# A nanobody against an OmpA family protein

The target, an OmpA family protein from Streptosporangiaceae (possibly a single domain of it): MRRHVLAALPVVAALIGPTPAAEVPDANLREAVLDLTLTVEPLQTETGDGPLTKITISSDVLFAFDRAALTPVAARHLAGIAERLRTATGTVRVDGYTDAKGTNAYNAALSRRRAESVKQELDRILGGTPAIVASGHGEADPVAPNTKGGKDDPAGRAKNRRVVIRFES

The starting binder, a nanobody of 117 residues: DVQLVESGGGVVQPGGSLRLSCVASGYTVSDLIHGWYRQAPGKEREKVAHIDMVGRTSYADSAKGRFTISRDESKNTVYLQMNSLRPEDTAAYYCRASDLPRFKTYWGQGTLVTVSS

Predicted starting complex, target first:
């Protein structure tokens, strides 16, 4: 029973599918820590299948737009996840995904770089054990529609922009 | 079709040894994570040992120093060597495989181990 930790993130469960209506455009530096904390809770979900665990994290909080470098908020998120991984049995998978905007080749490369950034940070924290495999899948395997009725669906696209971490405990 | 078939259980005296086998089919044994679990009557199933895709192993405290998990790729088989057996090791033993990309687990039917004098 290992679901407890990231349950600090079940606030997300009540908000399954929230787009970051965080068009919070303000750059209030004094509030950065508080804003990051509030953002953290809605941005991660966890599902299980027996001893298997799948953690899904919004790319919008891990990375700036169109970038693969991790934000400072991402480092705190990943530190918490790393604690879960210390007891993982076997190889951990980190899989990156995008929405459907842009070319397939561009999205594959971006998602791969993003998954590698997450792997590097987790490796740094964990000292290289357990082994982590990072892969990018671009716009494949959407979890929500990218369009509705032929029109763009920003809420669906936001759900598709994600990193998924799978492991066994 | 993924299948796991355990064998090697039986009745042994305390202090004895058994080697359990888990023959895998439908995949190459080094492609998935494997574990041995056991369930004694009236108790919940518990992990005993695991071996990951790169061959790293881990054991429950109750098994450390007495049990060894291993695999043989030429026979597509995962083993549990059990030494210094105790009456409390009496249980049905199950092999398990985990397919992380597909997010699926597979179980064998189990093999019974009885340790009694």
């Amino acid at each position: 029973m290992r679901r407890h930790v990231l349950a600090a993130l079940p606030v997300v469960a009540a908000l399954i599918g929230p787009t970051p209506a965080a068009e919070v455009p303000d750059a209030n530096l004094r509030e950065a820590v508080l804003d990051l904390t509030l953002t953290v809770e809605p941005l991660q979900t966890e599902t299980g299948d027996g001893p298997l665990t799948k953690i899904t994290i919004s790319s919008d909080v891990l990375f700036a737009f169109d970038r693969a470098a991790l934000t400072p908020v991402a480092a705190r998120h990943l530190a918490g996840i790393a604690e879960r991984l210390r007891t993982a049995t076997g190889t951990v998978r980190v899989d990156g995904y995008t929405d459907a905007k842009g070319t397939n080749a561009y999205n594959a490369a971006l998602s791969r770089r993003r998954a590698e950034s997450v792997k590097q940070e987790l490796d740094r924290i964990l000292g290289g054990t357990p082994a982590i495999v990072a892969s990018g899948h671009g716009e494949a395997d959407p979890v929500a529609p990218n369009t509705k009725g032929g029109k763009d669906d920003p809420a669906g696209r936001a759900k598709n922009r994600r990193v998924v971490i799978r492991f066994e405990s | 079709d993924v299948q796991l078939v355990e064998s090697g259980g039986g009745v042994v005296q305390p202090g004895g040894s058994l080697r359990l086998s888990c023959v895998a089919s439908g995949y190459t044994v080094s492609d998935l994570i494997h574990g041995w679990y056991r369930q004694a009557p009236g108790k919940e199933r518990e992990k005993v040992a695991h071996i990951d895709m790169v061959g790293r192993t881990s054991y429950a405290d109750s098994a450390k120093g007495r049990f060894t998990i291993s695999r043989d790729e030429s026979k597509n088989t995962v083993y549990l060597q059990m030494n210094s057996l105790r009456p409390e090791d009496t249980a049905a033993y199950y092999c398990r495989a985990s397919d992380l990309p597909r997010f699926k687990t597979y179980w064998g039917q189990g093999t019974l181990v009885t340790v009694s004098s």

The site combines strands and loops of the target. The binder's CDR3 lies against the strand residues Gly48, Asp49, Leu52 to Lys54, Arg93 and Arg166 to Glu168, while its CDR2 meets Thr89 and Gly90 in a target loop. Residues are numbered sequentially along each chain, without an antibody numbering scheme, and all edits are to the binder. Every structure and outcome here is computed, and none has been tested by experiment.

Design 1. L100H and F103S alter two CDR3 residues: Leu100, which rests against the target's Arg93, Arg166 and Phe167, and Phe103, which covers its Gly48, Asp49 and Leu52 to Lys54. The design is predicted to bind far worse than the start. No reliable pose emerges. Replacing two hydrophobic side chains with polar ones probably removes much buried surface, though their effects cannot be separated.

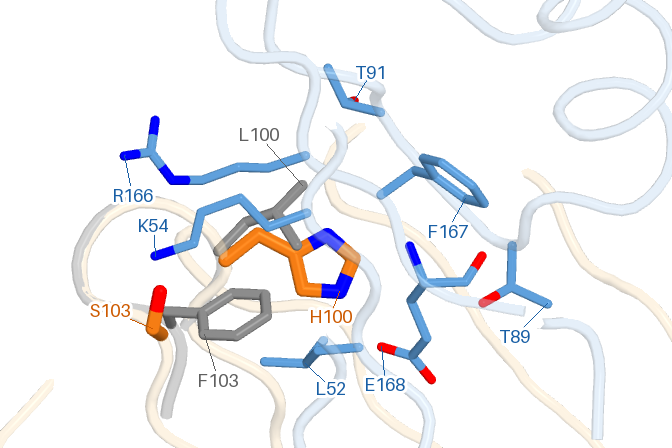
L100H and F103S, laid onto the earlier pose near target Leu52, Lys54, Arg166 and Phe167, with old side chains gray, new ones orange and target residues blue. These views use one predicted model apiece and draw its polar contacts as dashes; some don't hold up in repeat predictions, and the text doesn't count them.

Design 2. L100F alone puts an aromatic ring where leucine meets the target's Arg93, Arg166 and Phe167. The modelled interface deteriorates sharply, and the binder has no dependable placement. Phenylalanine is also hydrophobic, so its size or flat shape is the likely obstacle.

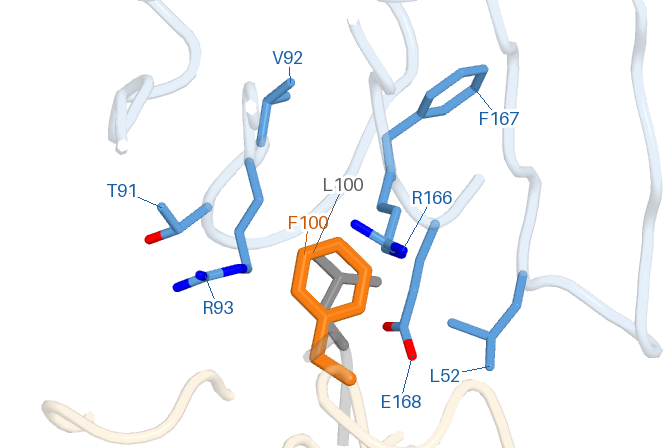
L100F with target Arg93, Arg166 and Phe167.

Design 3. D52R reverses the charge of a CDR2 residue lying against the target's Gly90. This comes out far behind in the prediction, with the pose left uncertain. A long arginine may not fit where a short aspartate approaches the loop backbone.

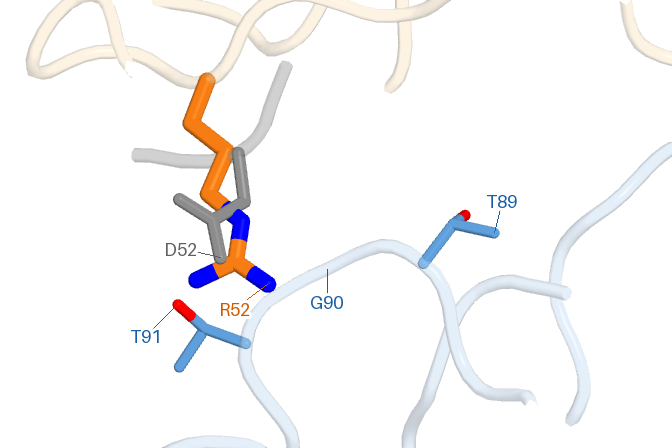
D52R beside target Thr89, Gly90 and Thr91.

Design 4. L100S places a small polar residue at leucine's contact with the target's Arg93, Arg166 and Phe167. The edit is expected to hurt badly. No convincing complex forms, perhaps because serine cannot cover the ring and the aliphatic arginine stems as leucine does.

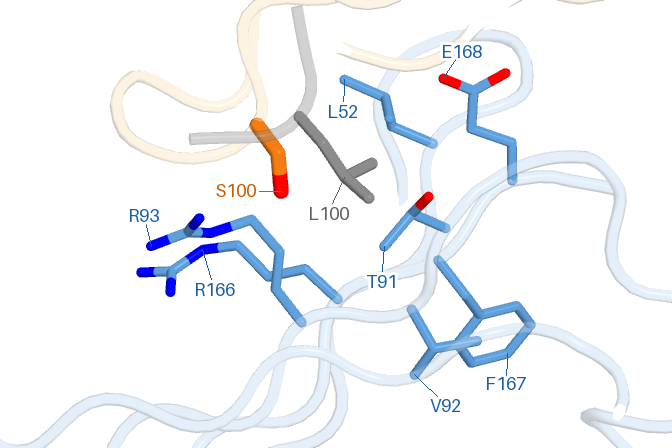
L100S near target Arg93, Arg166 and Phe167.

Design 5. F103L exchanges the ring spanning the target's Gly48, Asp49 and Leu52 to Lys54 for an aliphatic side chain. Predicted binding is worse, and the pose is unsettled. A broad, flat ring probably suits this stretch of strand better than leucine's branched tip.

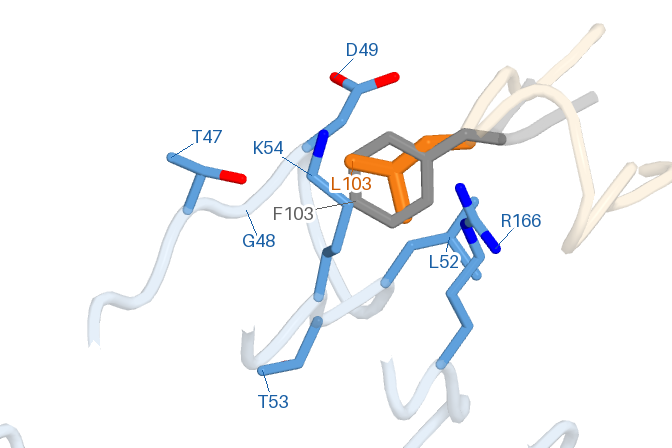
F103L beside target Gly48, Asp49 and Leu52 to Lys54.

Design 6. S98R and P101Q replace, in CDR3, a serine hydrogen-bonded to the target's Glu168 and a proline touching its Arg93. The pair falls far behind in the prediction and yields no trustworthy pose. Arginine could in principle pair with the glutamate but may crowd it, and losing proline may loosen the loop; either edit could be responsible.

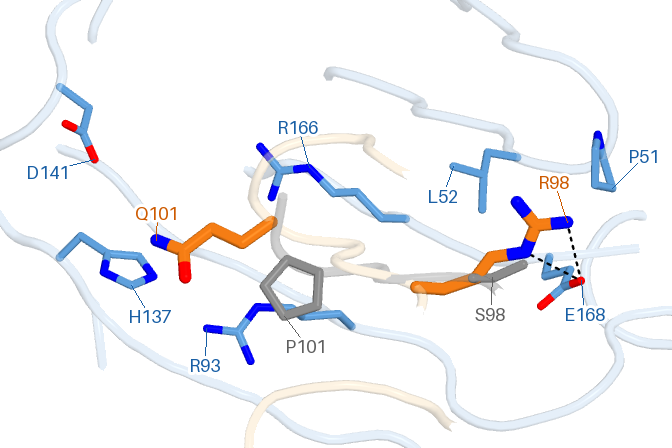
S98R and P101Q with target Arg93 and Glu168.

Design 7. F103D introduces a negative charge where the ring covers the target's Gly48, Asp49 and Leu52 to Lys54. The design is predicted to bind much worse. Its position on the target is unresolved. Aspartate offers little nonpolar surface and may be repelled by Asp49, despite the nearby lysine.

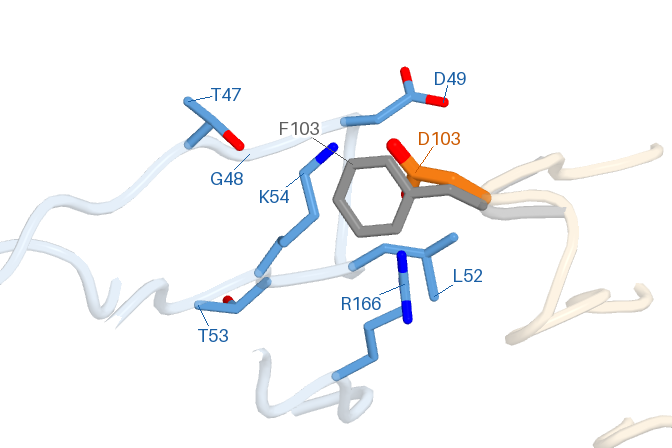
F103D, laid onto the earlier pose near target Asp49, Leu52 and Lys54.

Design 8. P101Y substitutes tyrosine for the proline whose only target contact is Arg93. The modelled interface improves greatly, and this becomes the best design so far. Tyr101 lies against the target's Arg93, Asp95, His137 and Arg166 and forms hydrogen bonds with its Tyr97 and Asp141. Elsewhere, the binder's Met53 backbone bonds to target Thr91, Val54 reaches target Ala131, and Leu100 reaches target Val92. The ring probably fills a surface that proline leaves bare, seating the whole binder more closely.

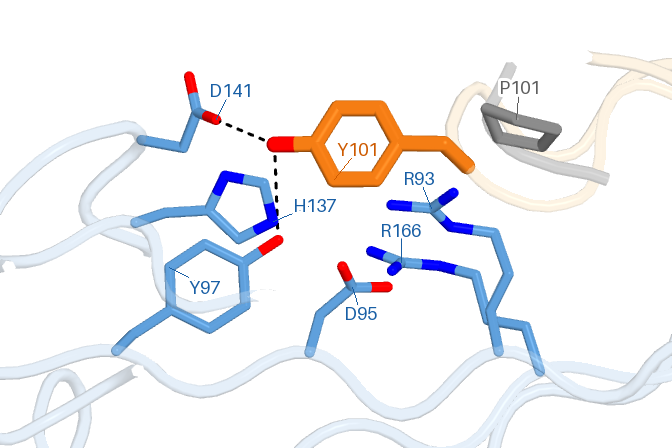
P101Y among target Arg93, Asp95, Tyr97, His137, Asp141 and Arg166.

Design 9. With Tyr101 carried forward, F103I replaces the ring over the target's Gly48, Asp49 and Leu52 to Lys54. The design comes out far behind in the prediction and lacks a credible pose. As with leucine, hydrophobicity without a flat face appears insufficient.

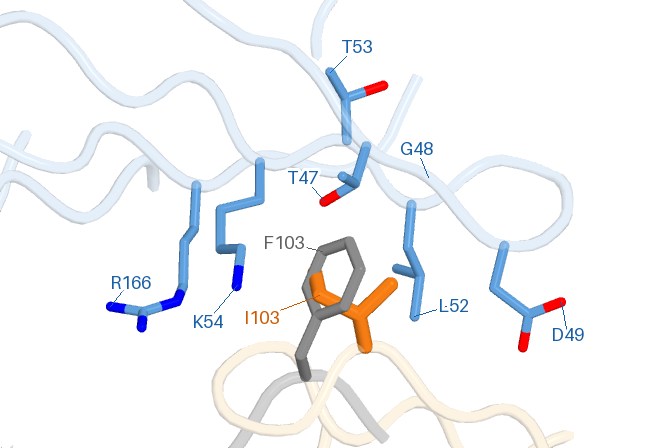
F103I near target Gly48, Asp49 and Leu52 to Lys54.

Design 10. D52Y puts a ring in place of the aspartate that now touches the target's Gly90 and Thr91. Binding is predicted to be much worse. Tyr52 contacts target Thr89 instead, while the binder's Ile33, His50 and Met53 lose contacts with that same loop. Together with D52R, this suggests that bulk here pushes the loop and binder apart.

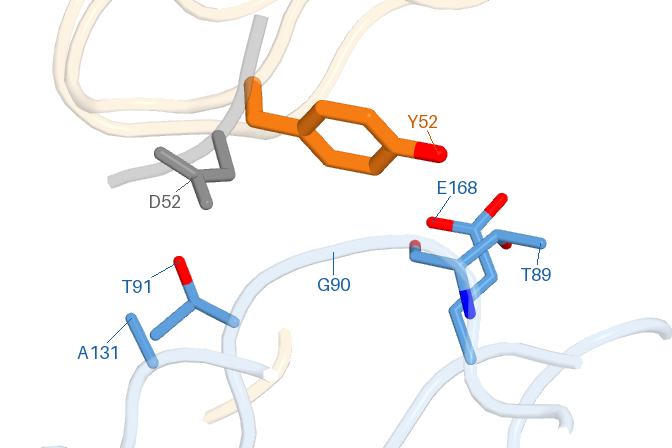
D52Y with target Thr89, Gly90 and Thr91.

Design 11. T105G removes a CDR3 side chain that rests on the target's Pro51 and Leu52. The modelled interface deteriorates. Glycine only grazes Leu52, and the binder's Val54 loses target Ala131. A small hydrophobic contact is gone, which plausibly explains the decline.

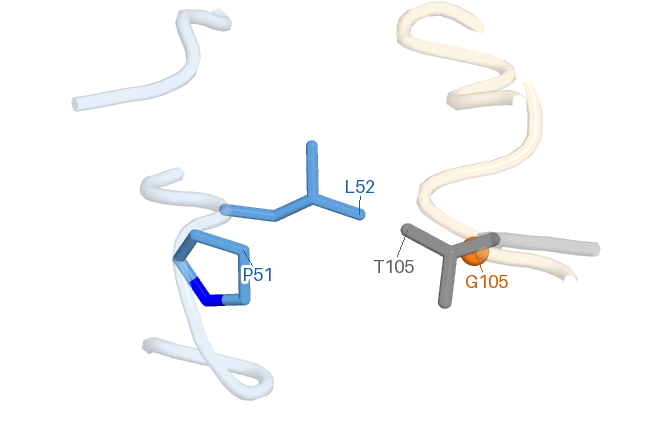
T105G beside target Pro51 and Leu52.

Design 12. L100D and T105N change the leucine against the target's Val92, Arg93, Arg166 and Phe167 and the threonine against its Pro51 and Leu52. Together they are expected to hurt severely. No reliable pose is found. Both put polar groups on largely nonpolar contacts, and the nearby arginines apparently do not compensate, but neither edit is tested alone.

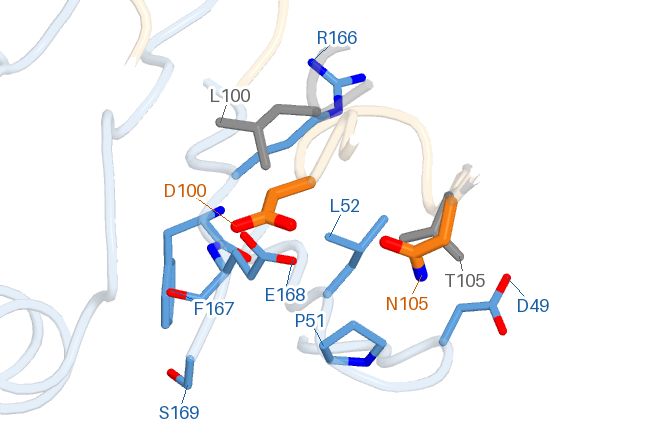
L100D and T105N, laid onto the earlier pose near target Pro51, Leu52, Arg166 and Phe167.

Design 13. R56Y replaces a CDR2 arginine that hydrogen-bonds to the backbone of the target's Gly128. The design is predicted to bind worse. Tyr56 finds no lasting partner. The binder's Asp52 gains hydrogen bonds to target Thr91, but its Ile33, Met53 and Val54 each lose a contact. Arginine's flexible reach toward the backbone probably helps hold this edge in place.

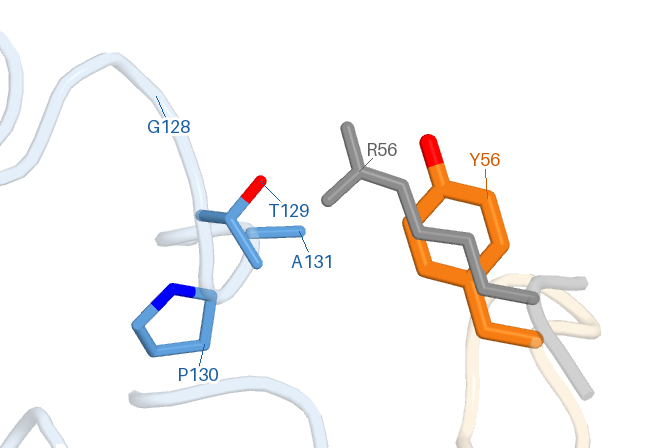
R56Y near target Gly128, Thr129, Pro130 and Ala131.

Design 14. S98A and Y101G remove the hydroxyl bonded to the target's Glu168 and the ring lying among its Arg93, Asp95, His137 and Arg166. The result is far behind in the prediction. Ala98 only brushes target Leu52 and Glu168, and Gly101 scarcely reaches Arg93 and Arg166. Despite a new hydrogen bond from Asp52, the binder's Val54, Leu100 and Thr105 lose contacts. Given design 8, the missing ring is a likely cause, although S98A may contribute.

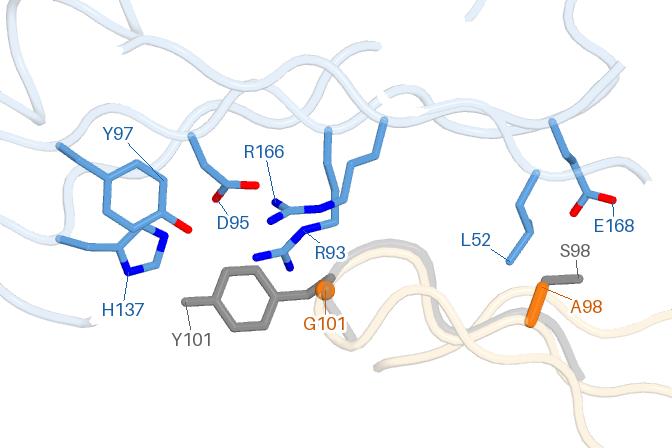
S98A and Y101G with target Arg93, Asp95, His137, Arg166 and Glu168.

Design 15. L100V shortens the side chain that touches the target's Val92, Arg93, Arg166 and Phe167. The modelled interface deteriorates greatly. Valine keeps the last two contacts but trades Val92 and Arg93 for target Leu52. The binder's Ile33 shifts from target Gly90 to Glu168, and its Met53 and Val54 lose contacts. Since larger, smaller and polar replacements all fare poorly, leucine's particular length and shape seem to matter.

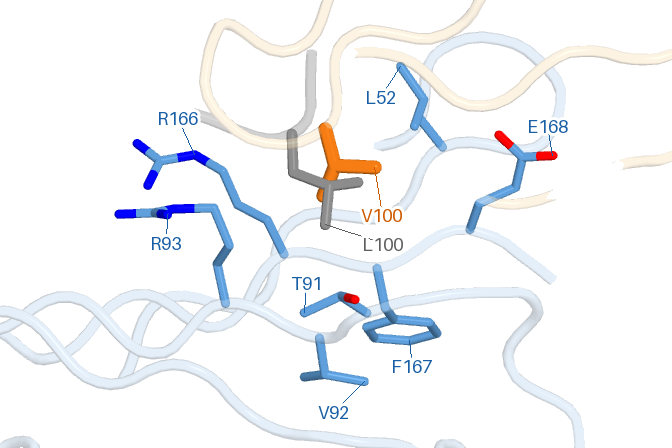
L100V among target Leu52, Val92, Arg93, Arg166 and Phe167.

Design 16. I33Q changes a CDR1 isoleucine against the target's Gly90 and Thr91, and Y101F removes the hydroxyl from the tyrosine bonded to its Tyr97 and Asp141. The pair is predicted to bind better and becomes the best design so far. Gln33 hydrogen-bonds to the backbone of target Thr89 and Thr91, and to Glu168. Phe101 keeps Arg93, Asp95 and His137 and bonds to Arg166 through its own backbone, while the binder's Leu100 and Thr105 each lose a contact. Glutamine's amide plausibly suits the exposed loop backbone, and the tyrosine hydroxyl appears dispensable here, but neither edit can take sole credit.

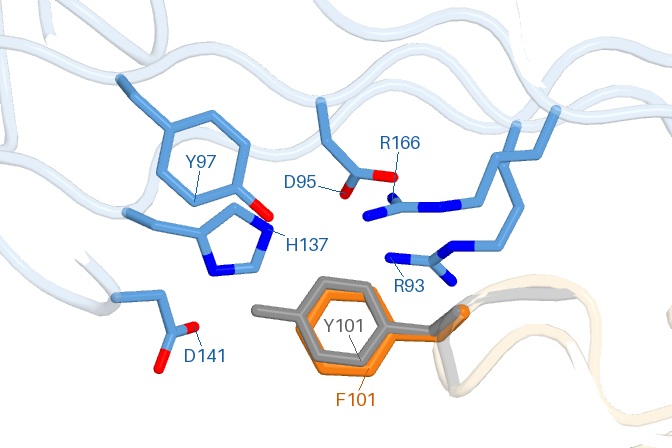
Y101F with target Arg93, Asp95, Tyr97, His137, Asp141 and Arg166.

Design 17. With Gln33 and Phe101 retained, T105L replaces a threonine that now only skims the target's Leu52. The edit comes out ahead in the prediction, giving a new best design so far. Leucine lies against both Pro51 and Leu52 of the target. Its longer nonpolar side chain probably closes a gap, consistent with the decline seen for glycine.

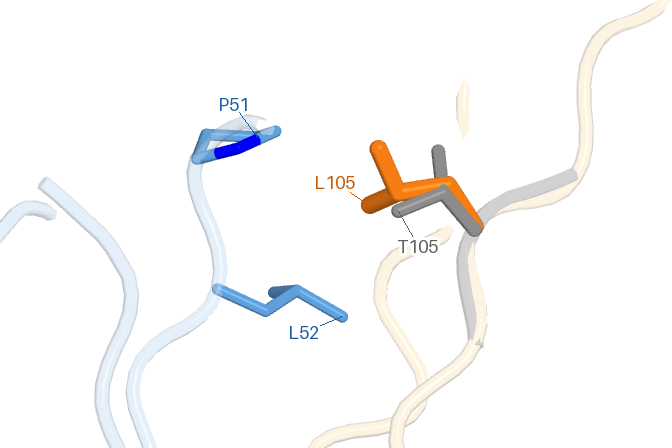
T105L beside target Pro51 and Leu52.

Design 18. H50S shrinks a CDR2 residue resting against the target's Thr89. Predicted binding is essentially unchanged, and the edit is not kept. Ser50 has no persistent target contact, and the binder's Gln33 and framework Lys47 lose hydrogen bonds to Thr89. The contacts do not explain why these losses cost so little.

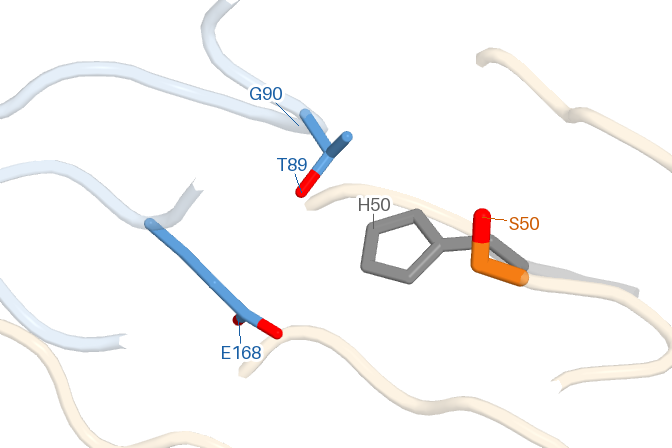
H50S near target Thr89, Gly90 and Glu168.

The best design overall is design 17, which differs from the start by I33Q, P101F and T105L. It is predicted to bind far better than the start, with a confidently modelled interface.

Its sequence: DVQLVESGGGVVQPGGSLRLSCVASGYTVSDLQHGWYRQAPGKEREKVAHIDMVGRTSYADSAKGRFTISRDESKNTVYLQMNSLRPEDTAAYYCRASDLFRFKLYWGQGTLVTVSS

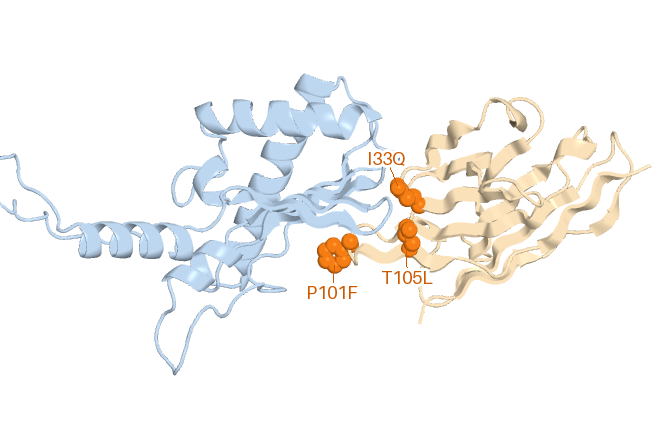
The final complex, with the target pale blue, the binder pale orange and the side chains that differ from the start as orange spheres.

The predictions favor a hydrophobic CDR3 with closely matched shapes: leucine at binder position 100 against the target's Arg93 and Phe167, an aromatic ring at 101 across its Arg93, Asp95 and His137, phenylalanine at 103 over its Gly48, Asp49 and Leu52 to Lys54, and leucine at 105 on its Pro51 and Leu52.

Around this core, the favored design uses polar side chains. The binder's Arg96 forms a salt bridge with target Glu168, which Ser98 and Gln33 also hydrogen-bond, though none of these is tested alone. Its Gln33, compact Asp52 and Met53 backbone engage the target loop from Thr89 to Thr91, and its Arg56 reaches the backbone of target Gly128. Position 50 tolerates serine. The predictions argue against bulk at 52, tyrosine at 56, glycine at 105, and giving up the ring at 101, the leucine at 100 or the phenylalanine at 103, even for another hydrophobic residue at those last two positions.